Student: The target is a MoaD/ThiS family protein from a Gammaproteobacteria bacterium: MQVAVTGLLCTAVNGAASINIEADTIRELLRKLVERYPKFEPLLDAGVAVVINGEIFRDNWSEPIPAGAEVVLMPRIQGG

The starting design is an 81-residue minibinder: SRSAATERAFGEIIDEHLVRLQRIVDAAGDDDAEADRRILTFFDEFVAGNRRLARVFARKVAGVRDARLRRRGQLQLRRFL

Folding the sequences together gives this model.
Amino acid sequence: MQVAVTGLLCTAVNGAASINIEADTIRELLRKLVERYPKFEPLLDAGVAVVINGEIFRDNWSEPIPAGAEVVLMPRIQGG
Amino acid sequence: SRSAATERAFGEIIDEHLVRLQRIVDAAGDDDAEADRRILTFFDEFVAGNRRLARVFARKVAGVRDARLRRRGQLQLRRFL
């Protein structure tokens, strides 16, 4: 599936706007991202939001990813 | 629709960040050029790489009370017309 990557997260994938990766859950997706792109690890530790078909997930990594889902990774900035 | 739901989700996440963006802009004081640089840096760090997210961000910023933010948002929206 195509996963859209936004903002600072793009630096971990050499500026790409999306990557092609397969995963059945958010946890598997994030694990595979770090395996392929080790620079993702500190960015994920700093915080991310995962948007799946318009639903926002900030910490429920066991969430299944439906086939054909639209997936967007966004940096999560804590308020000041 | 799926597209509309995604844009609503973008809007909700952007709303969470607008408080911080306003504080960053306020910290520039009366230096309008510095304020604009901070807005553009925030844009690059948060919305770069996604045209739909960039459009939703620009729309949100174009609707705020702060004139410097509103002006930058309006300028960015012209890129999507």
């Amino acid at each position: 599936m195509q996963v859209a990557v936004t903002g600072l997260l793009c630096t971990a994938v050499n500026g790409a706007a999306s990557i092609n990766i397969e995963a059945d859950t958010i946890r598997e997706l994030l694990r595979k991202l770090v395996e392929r792109y080790p620079k993702f690890e500190p960015l994920l530790d700093a915080g991310v939001a995962v948007v799946i078909n318009g639903e926002i997930f900030r910490d429920n990594w066991s969430e299944p990813i439906p086939a054909g889902a639209e997936v967007v990774l966004m940096p999560r900035i804590q308020g000041g | 629709s799926r597209s509309a739901a995604t844009e609503r989700a973008f809007g909700e996440i952007i709303d969470e960040h607008l408080v911080r963006l306003q504080r960053i802009v306020d910290a520039a004081g009366d230096d309008d050029a510095e304020a604009d640089r901070r807005i553009l840096t925030f844009f690059d760090e948060f919305v770069a790489g996604n045209r739909r997210l960039a459009r939703v961000f620009a729309r949100k910023v174009a609707g705020v009370r702060d004139a410097r933010l509103r002006r930058r948002g309006q300028l960015q929206l012209r890129r999507f017309l």

Where do they meet?

Tutor: The structures and outcomes here are all computed predictions, not measurements. The binder's first helix lies across the target's strand residues Ile56, Val72 and Met74 and reaches Ile77 in its tail, with salt bridging to Arg58 and hydrogen bonding to Glu70. The second helix and the following loop meet the target's Gly7 and Leu8, and the third helix also contributes. Each trial is compared with the parent sequence, the best design so far.

Student: What is the expected effect of A9K with F10M?

Tutor: Binding is expected to diminish greatly, and no reliable complex emerges. In the parent, Ala9 sits against the target's Gly54 and Ile56, and Phe10 against its Val72 and Met74. A long, charged lysine may not fit there, and methionine lacks the ring's broad face, but either mutation could be responsible.

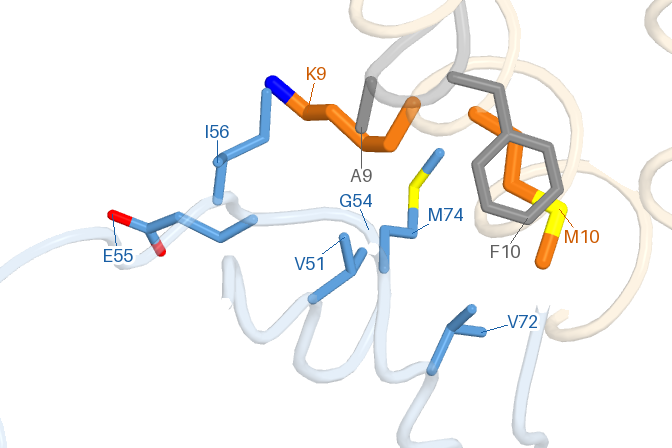
A9K and F10M near the target's Gly54, Ile56, Val72 and Met74, with old side chains gray, new ones orange and target residues blue. Only one of the repeated predictions is pictured each time, with dashes for its possible hydrogen bonds; the discussion ignores those that don't recur across predictions.

Student: Good or bad for binding: T6S with V47N?

Tutor: Very bad, by prediction, with no dependable placement on the target. The binder's Thr6 both hydrogen-bonds to and rests against the target's Glu70, while Val47 only grazes its Gly7. Serine keeps the hydroxyl but loses a methyl group, which may matter; a polar asparagine could equally unsettle the second helix.

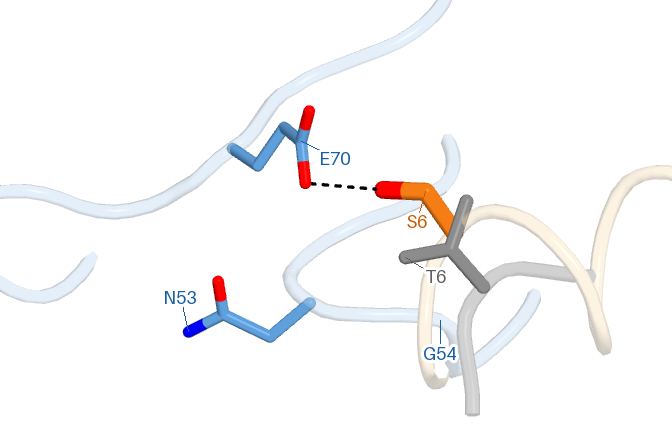
T6S with the target's Asn53, Gly54 and Glu70.

Student: Does R23N disrupt the association?

Tutor: No, the modelled association is about the same. Arg23, in the first helix, touches the target's last residue, Gly80, and hydrogen-bonds to its backbone. The shorter asparagine makes no lasting contact, so that link appears dispensable, perhaps because chain ends tend to be mobile. The parent stays.

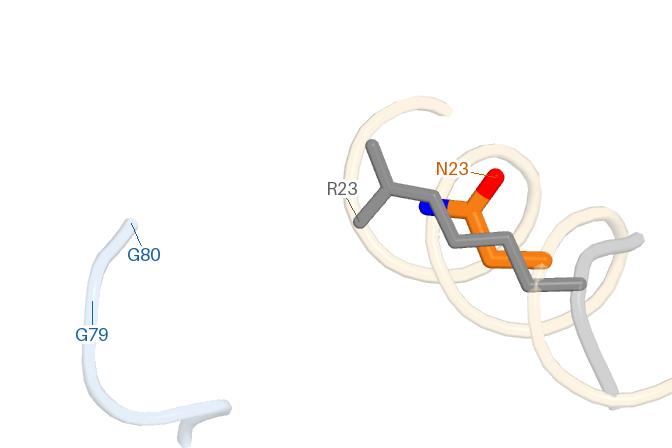
R23N beside the target's Gly79 and Gly80.

Student: Is F10L with E16M bad news?

Tutor: Yes, predicted binding suffers badly, and the binder finds no convincing position. Leucine offers the target's Val72 and Met74 less surface than Phe10 does, and neutral methionine cannot replace Glu16's salt bridge to the target's Arg58. Either loss could explain it.

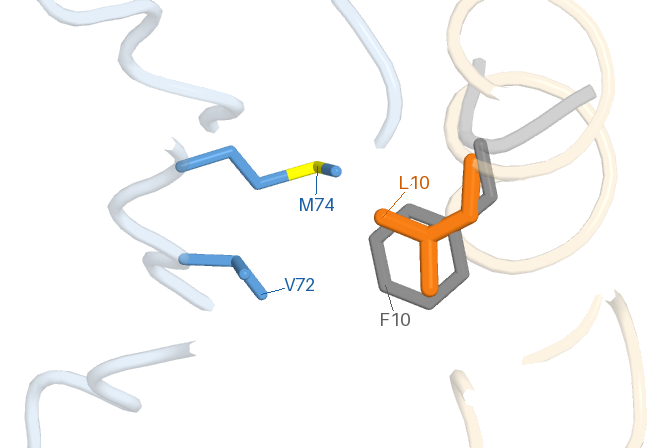
F10L with the target's Val72 and Met74.

Student: Does G63R reduce the binder's hold?

Tutor: No, the predicted hold becomes firmer, and G63R enters the parent sequence. Neither residue makes steady contact with the target, so contacts don't explain the gain. Position 63 is in the third helix, and replacing flexible glycine might steady the binder's fold.

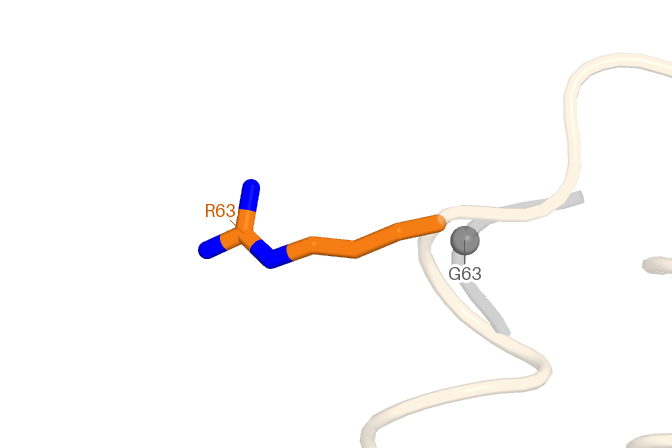
G63R, with no target residue close enough to be drawn.

Student: What should we expect from H17Y with V64E?

Tutor: Binding is expected to improve, and both mutations are carried forward. His17, in the first helix, touches the target's Ile77. Tyrosine keeps that contact, reaches Met74 and hydrogen-bonds to the backbone of Pro75; elsewhere, the binder's Ala9 now meets the target's Val51. A larger ring with a hydroxyl plausibly suits this mix of nonpolar side chains and exposed backbone. Loop position 64 has no steady target contact before or after, though its share of the gain cannot be separated.

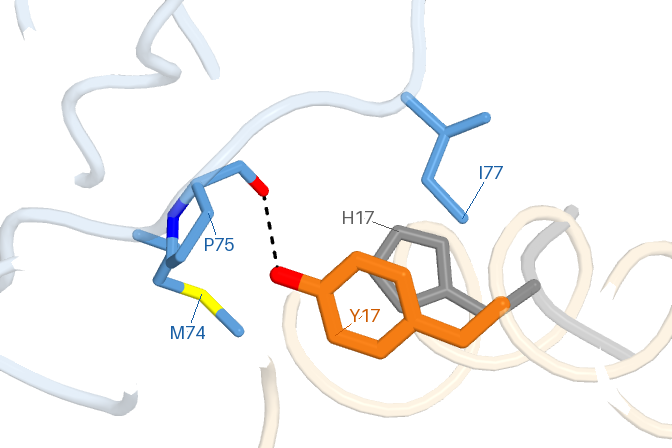
H17Y with the target's Met74, Pro75 and Ile77.

Student: Is D44N with F46W good or bad?

Tutor: Very bad in the prediction, which yields no trustworthy complex. Both lie in the second helix, where Asp44 brushes the target's Gly7 and Leu8, and Phe46 now rests on its Pro75 and Ile77. Tryptophan may be too bulky for that space, although Asp44 loses its charge at the same time.

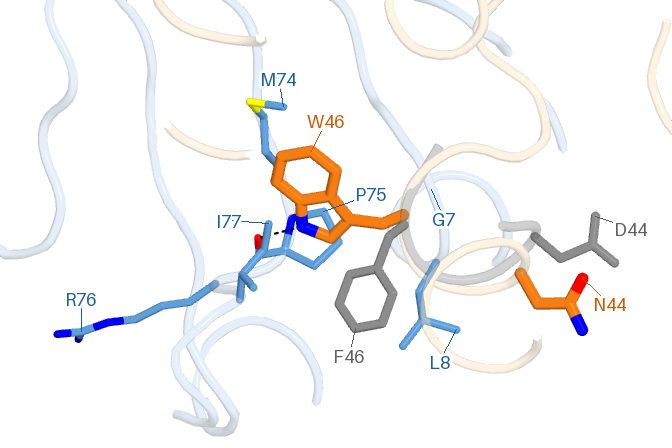
F46W and D44N near the target's Gly7, Leu8, Pro75 and Ile77.

Student: Do T6R and F46T disrupt the association?

Tutor: Yes, the computed association is severely weakened. Arg6 forms a salt bridge with the target's Glu70, replacing threonine's hydrogen bond and close fit. Thr46 gains a backbone hydrogen bond to the target's Thr6 but gives up Pro75 and Ile77. The binder's Arg2 also loses its bond to the target's Gly68 backbone, and Ala9 leaves Val51. The new polar links apparently cannot make up for the lost fit.

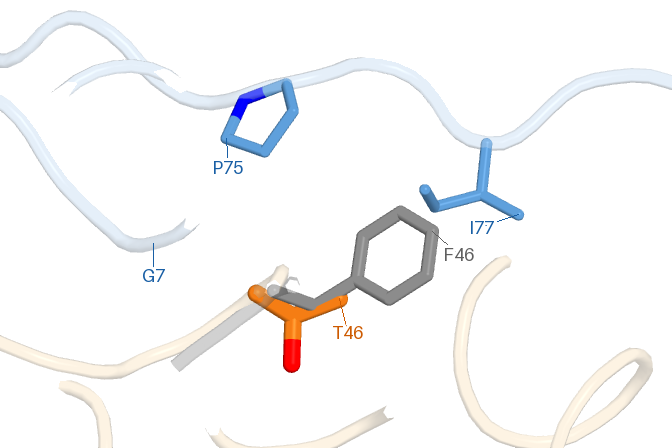
F46T with the target's Gly7, Pro75 and Ile77.

Student: Is I13V with A48Y bad news?

Tutor: No, the prediction is roughly neutral, so neither is kept. In the first helix, the shorter Val13 retains the target's Met74 but loses Ile56. In the loop, Tyr48 preserves alanine's backbone-to-backbone hydrogen bond with the target's Gly7 and adds contact with Cys10. The mutations may offset each other, or both may matter little.

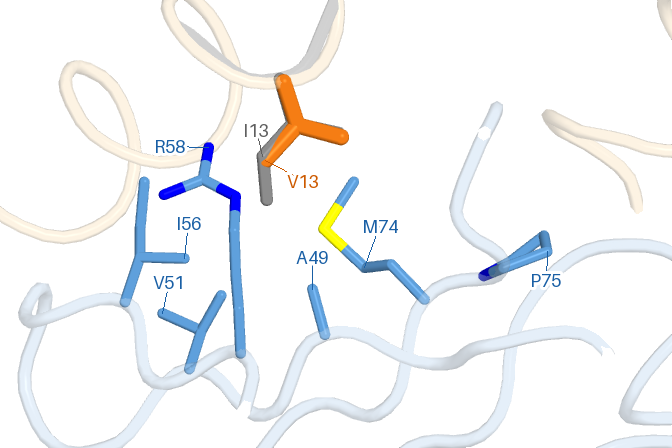
I13V near the target's Val51, Ile56 and Met74.

Student: Does E16W loosen the hold?

Tutor: Yes, the predicted hold is greatly reduced, with no credible bound arrangement. As a lone mutation, this points directly at position 16. Tryptophan removes the negative charge that pairs with the target's Arg58 and adds a bulky ring, so lost attraction, crowding or both are likely causes.

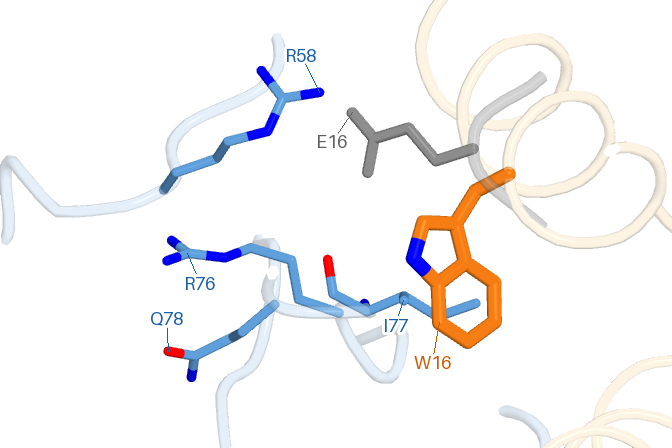
E16W laid onto the parent's pose, with the target's Arg58, Arg76, Ile77 and Gln78.

Student: What is the expected effect of A5E with D44P?

Tutor: A large drop in predicted binding. Glu5, like alanine, only skims the target's Asn53 and Gly54, while Pro44 loses aspartate's faint contact with Gly7 and Leu8. Further off, the binder's Tyr17 loses both the target's Met74 and its bond to Pro75. Proline lacks a backbone NH and may distort the second helix, shifting the interface, though Glu5 could contribute.

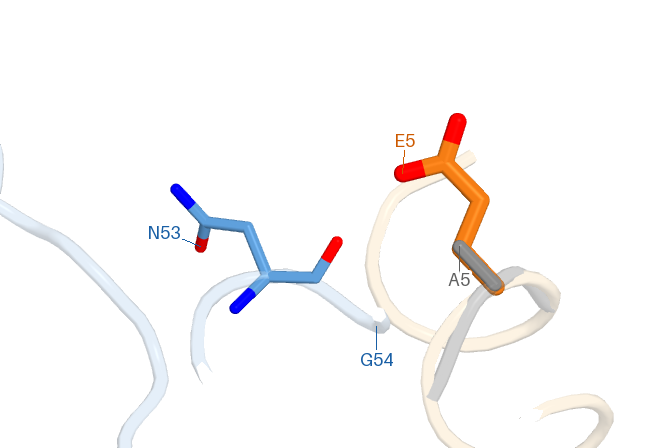
A5E beside the target's Asn53 and Gly54.

Student: Good or bad: T6K with E16D?

Tutor: Very bad for predicted binding, leaving the binder's position uncertain. Lysine could in principle pair with the target's Glu70, but it is much longer than threonine. Aspartate keeps Glu16's charge but may fall short of the target's Arg58. Suitable charges are apparently not enough, though we cannot tell which mutation costs more.

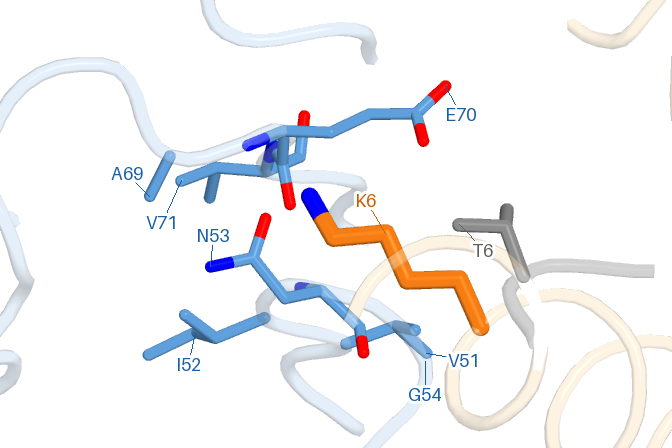
T6K laid onto the parent's pose, near the target's Asn53, Gly54 and Glu70.

Student: Does R20M with R52K disrupt the association?

Tutor: Yes, heavily, in the model; no reliable complex forms. Arg20, in the first helix, leans on the target's Ile77, and Arg52, in the third, makes a salt bridge with its Glu70. Methionine drops a charge, while lysine keeps one but has less reach and fewer hydrogen-bond donors. At least one of these arginines seems important.

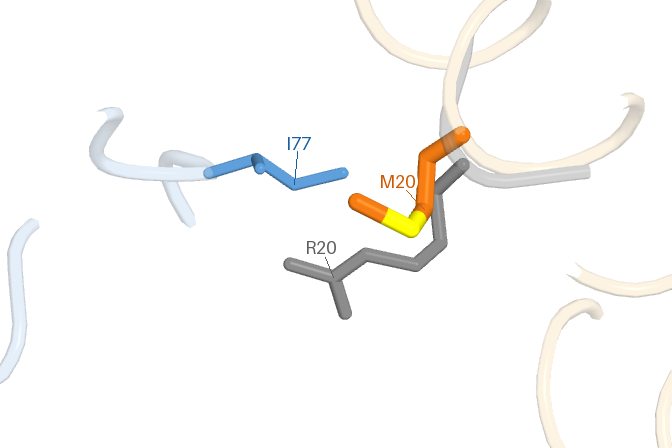
R20M laid onto the parent's pose, beside the target's Ile77.

Student: Is R2K bad news?

Tutor: Yes, predicted binding suffers. Near the start of the first helix, lysine still touches the target's Asn53 and hydrogen-bonds to its Gly68 backbone, just as arginine does, so the contacts don't explain the decline. Arginine's broad, flat tip may simply make them better.

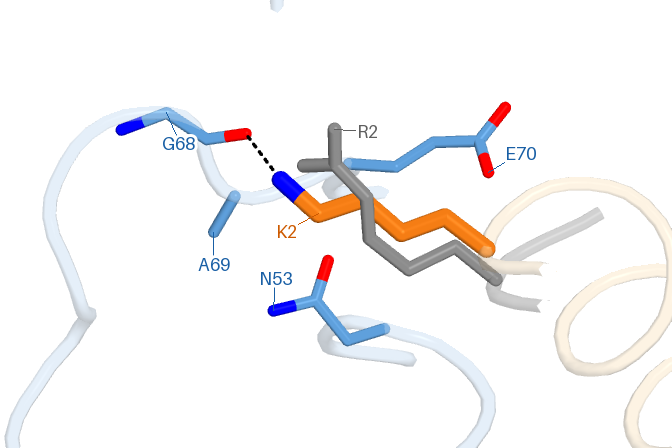
R2K with the target's Asn53, Gly68, Ala69 and Glu70.

Student: Do S3A and D44A reduce the hold?

Tutor: No, the predicted hold is essentially unchanged, and the parent stays. Position 3 still just grazes the target's Glu70, and position 44 its Gly7 and Leu8. The binder's Arg2 picks up contact with Glu70, and Phe42 with the target's Ile77, without clear benefit. Asp44's charge looks dispensable, which casts more suspicion on tryptophan in the D44N and F46W trial.

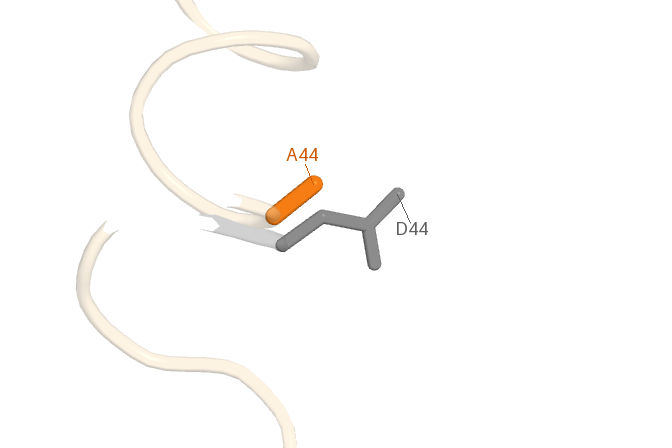
D44A, with no target residue near enough to be drawn.

Student: What effect is expected from F46H with V61L?

Tutor: Binding is expected to strengthen, and both are kept. His46 stays against the target's Pro75, lets go of Ile77 and gains a backbone hydrogen bond to the target's Thr6, while the binder's Phe42 meets Ile77. Thr46 makes that same bond in a much poorer design, so a compact ring that retains Pro75 may be what helps. Position 61, in the third helix, has no steady target contact either way, but leucine could contribute through the fold.

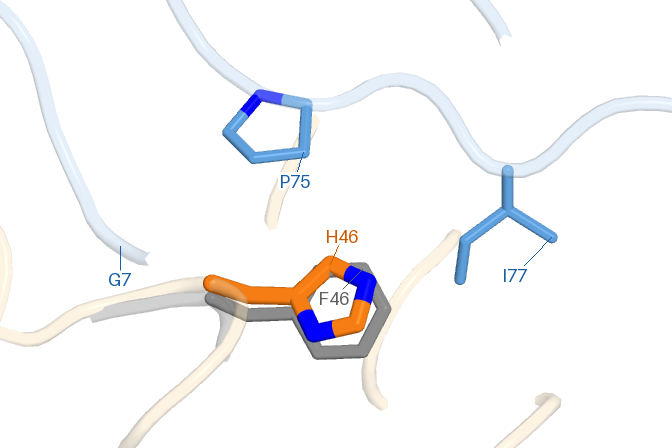
F46H with the target's Gly7, Pro75 and Ile77.

Student: Which design is best overall?

Tutor: The one carrying H17Y, F46H, V61L, G63R and V64E. It is predicted to bind far better than the start, with a confidently modelled interface. Its sequence is: SRSAATERAFGEIIDEYLVRLQRIVDAAGDDDAEADRRILTFFDEHVAGNRRLARVFARKLARERDARLRRRGQLQLRRFL

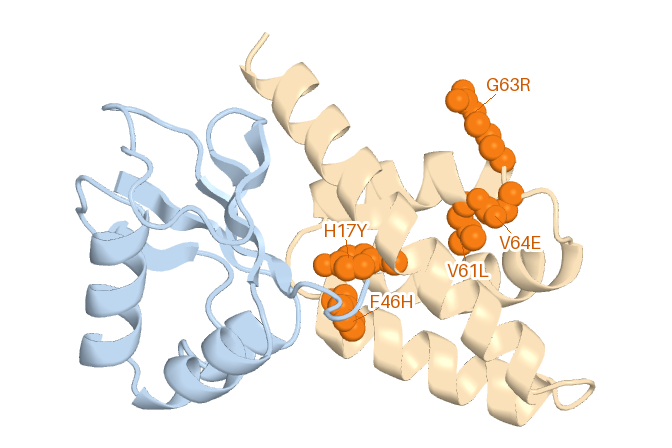
The final complex, with the target pale blue, the binder pale orange and side chains that differ from the start as orange spheres.

Student: So what does this target want from a binder?

Tutor: The predictions favor nonpolar cover for the target's Val51, Ile56, Val72 and Met74, supplied by a small Ala9, an aromatic Phe10 and an aliphatic residue at 13. Toward the target's Pro75 and Ile77, they favor Tyr17, which combines a ring with a hydrogen bond, and a modest ring such as histidine at 46.

Around that patch, they favor Glu16 opposite the target's Arg58, Arg2 by its Asn53 and Gly68, and Thr6 and Arg52 at its Glu70. The binder's residues 45 and 48 bond backbone to backbone with the target's Leu8 and Gly7. Arg63 helps without steady target contact, whereas Arg23 is optional.

They disfavor tryptophan at 16 and lysine at 2. With less certainty, because the mutations come in pairs, avoid replacing Thr6, Phe10, Arg20 or Arg52, shortening Glu16, or placing lysine at 9, proline at 44, or tryptophan or threonine at 46. Even a substitution that keeps the charge can cost predicted binding here.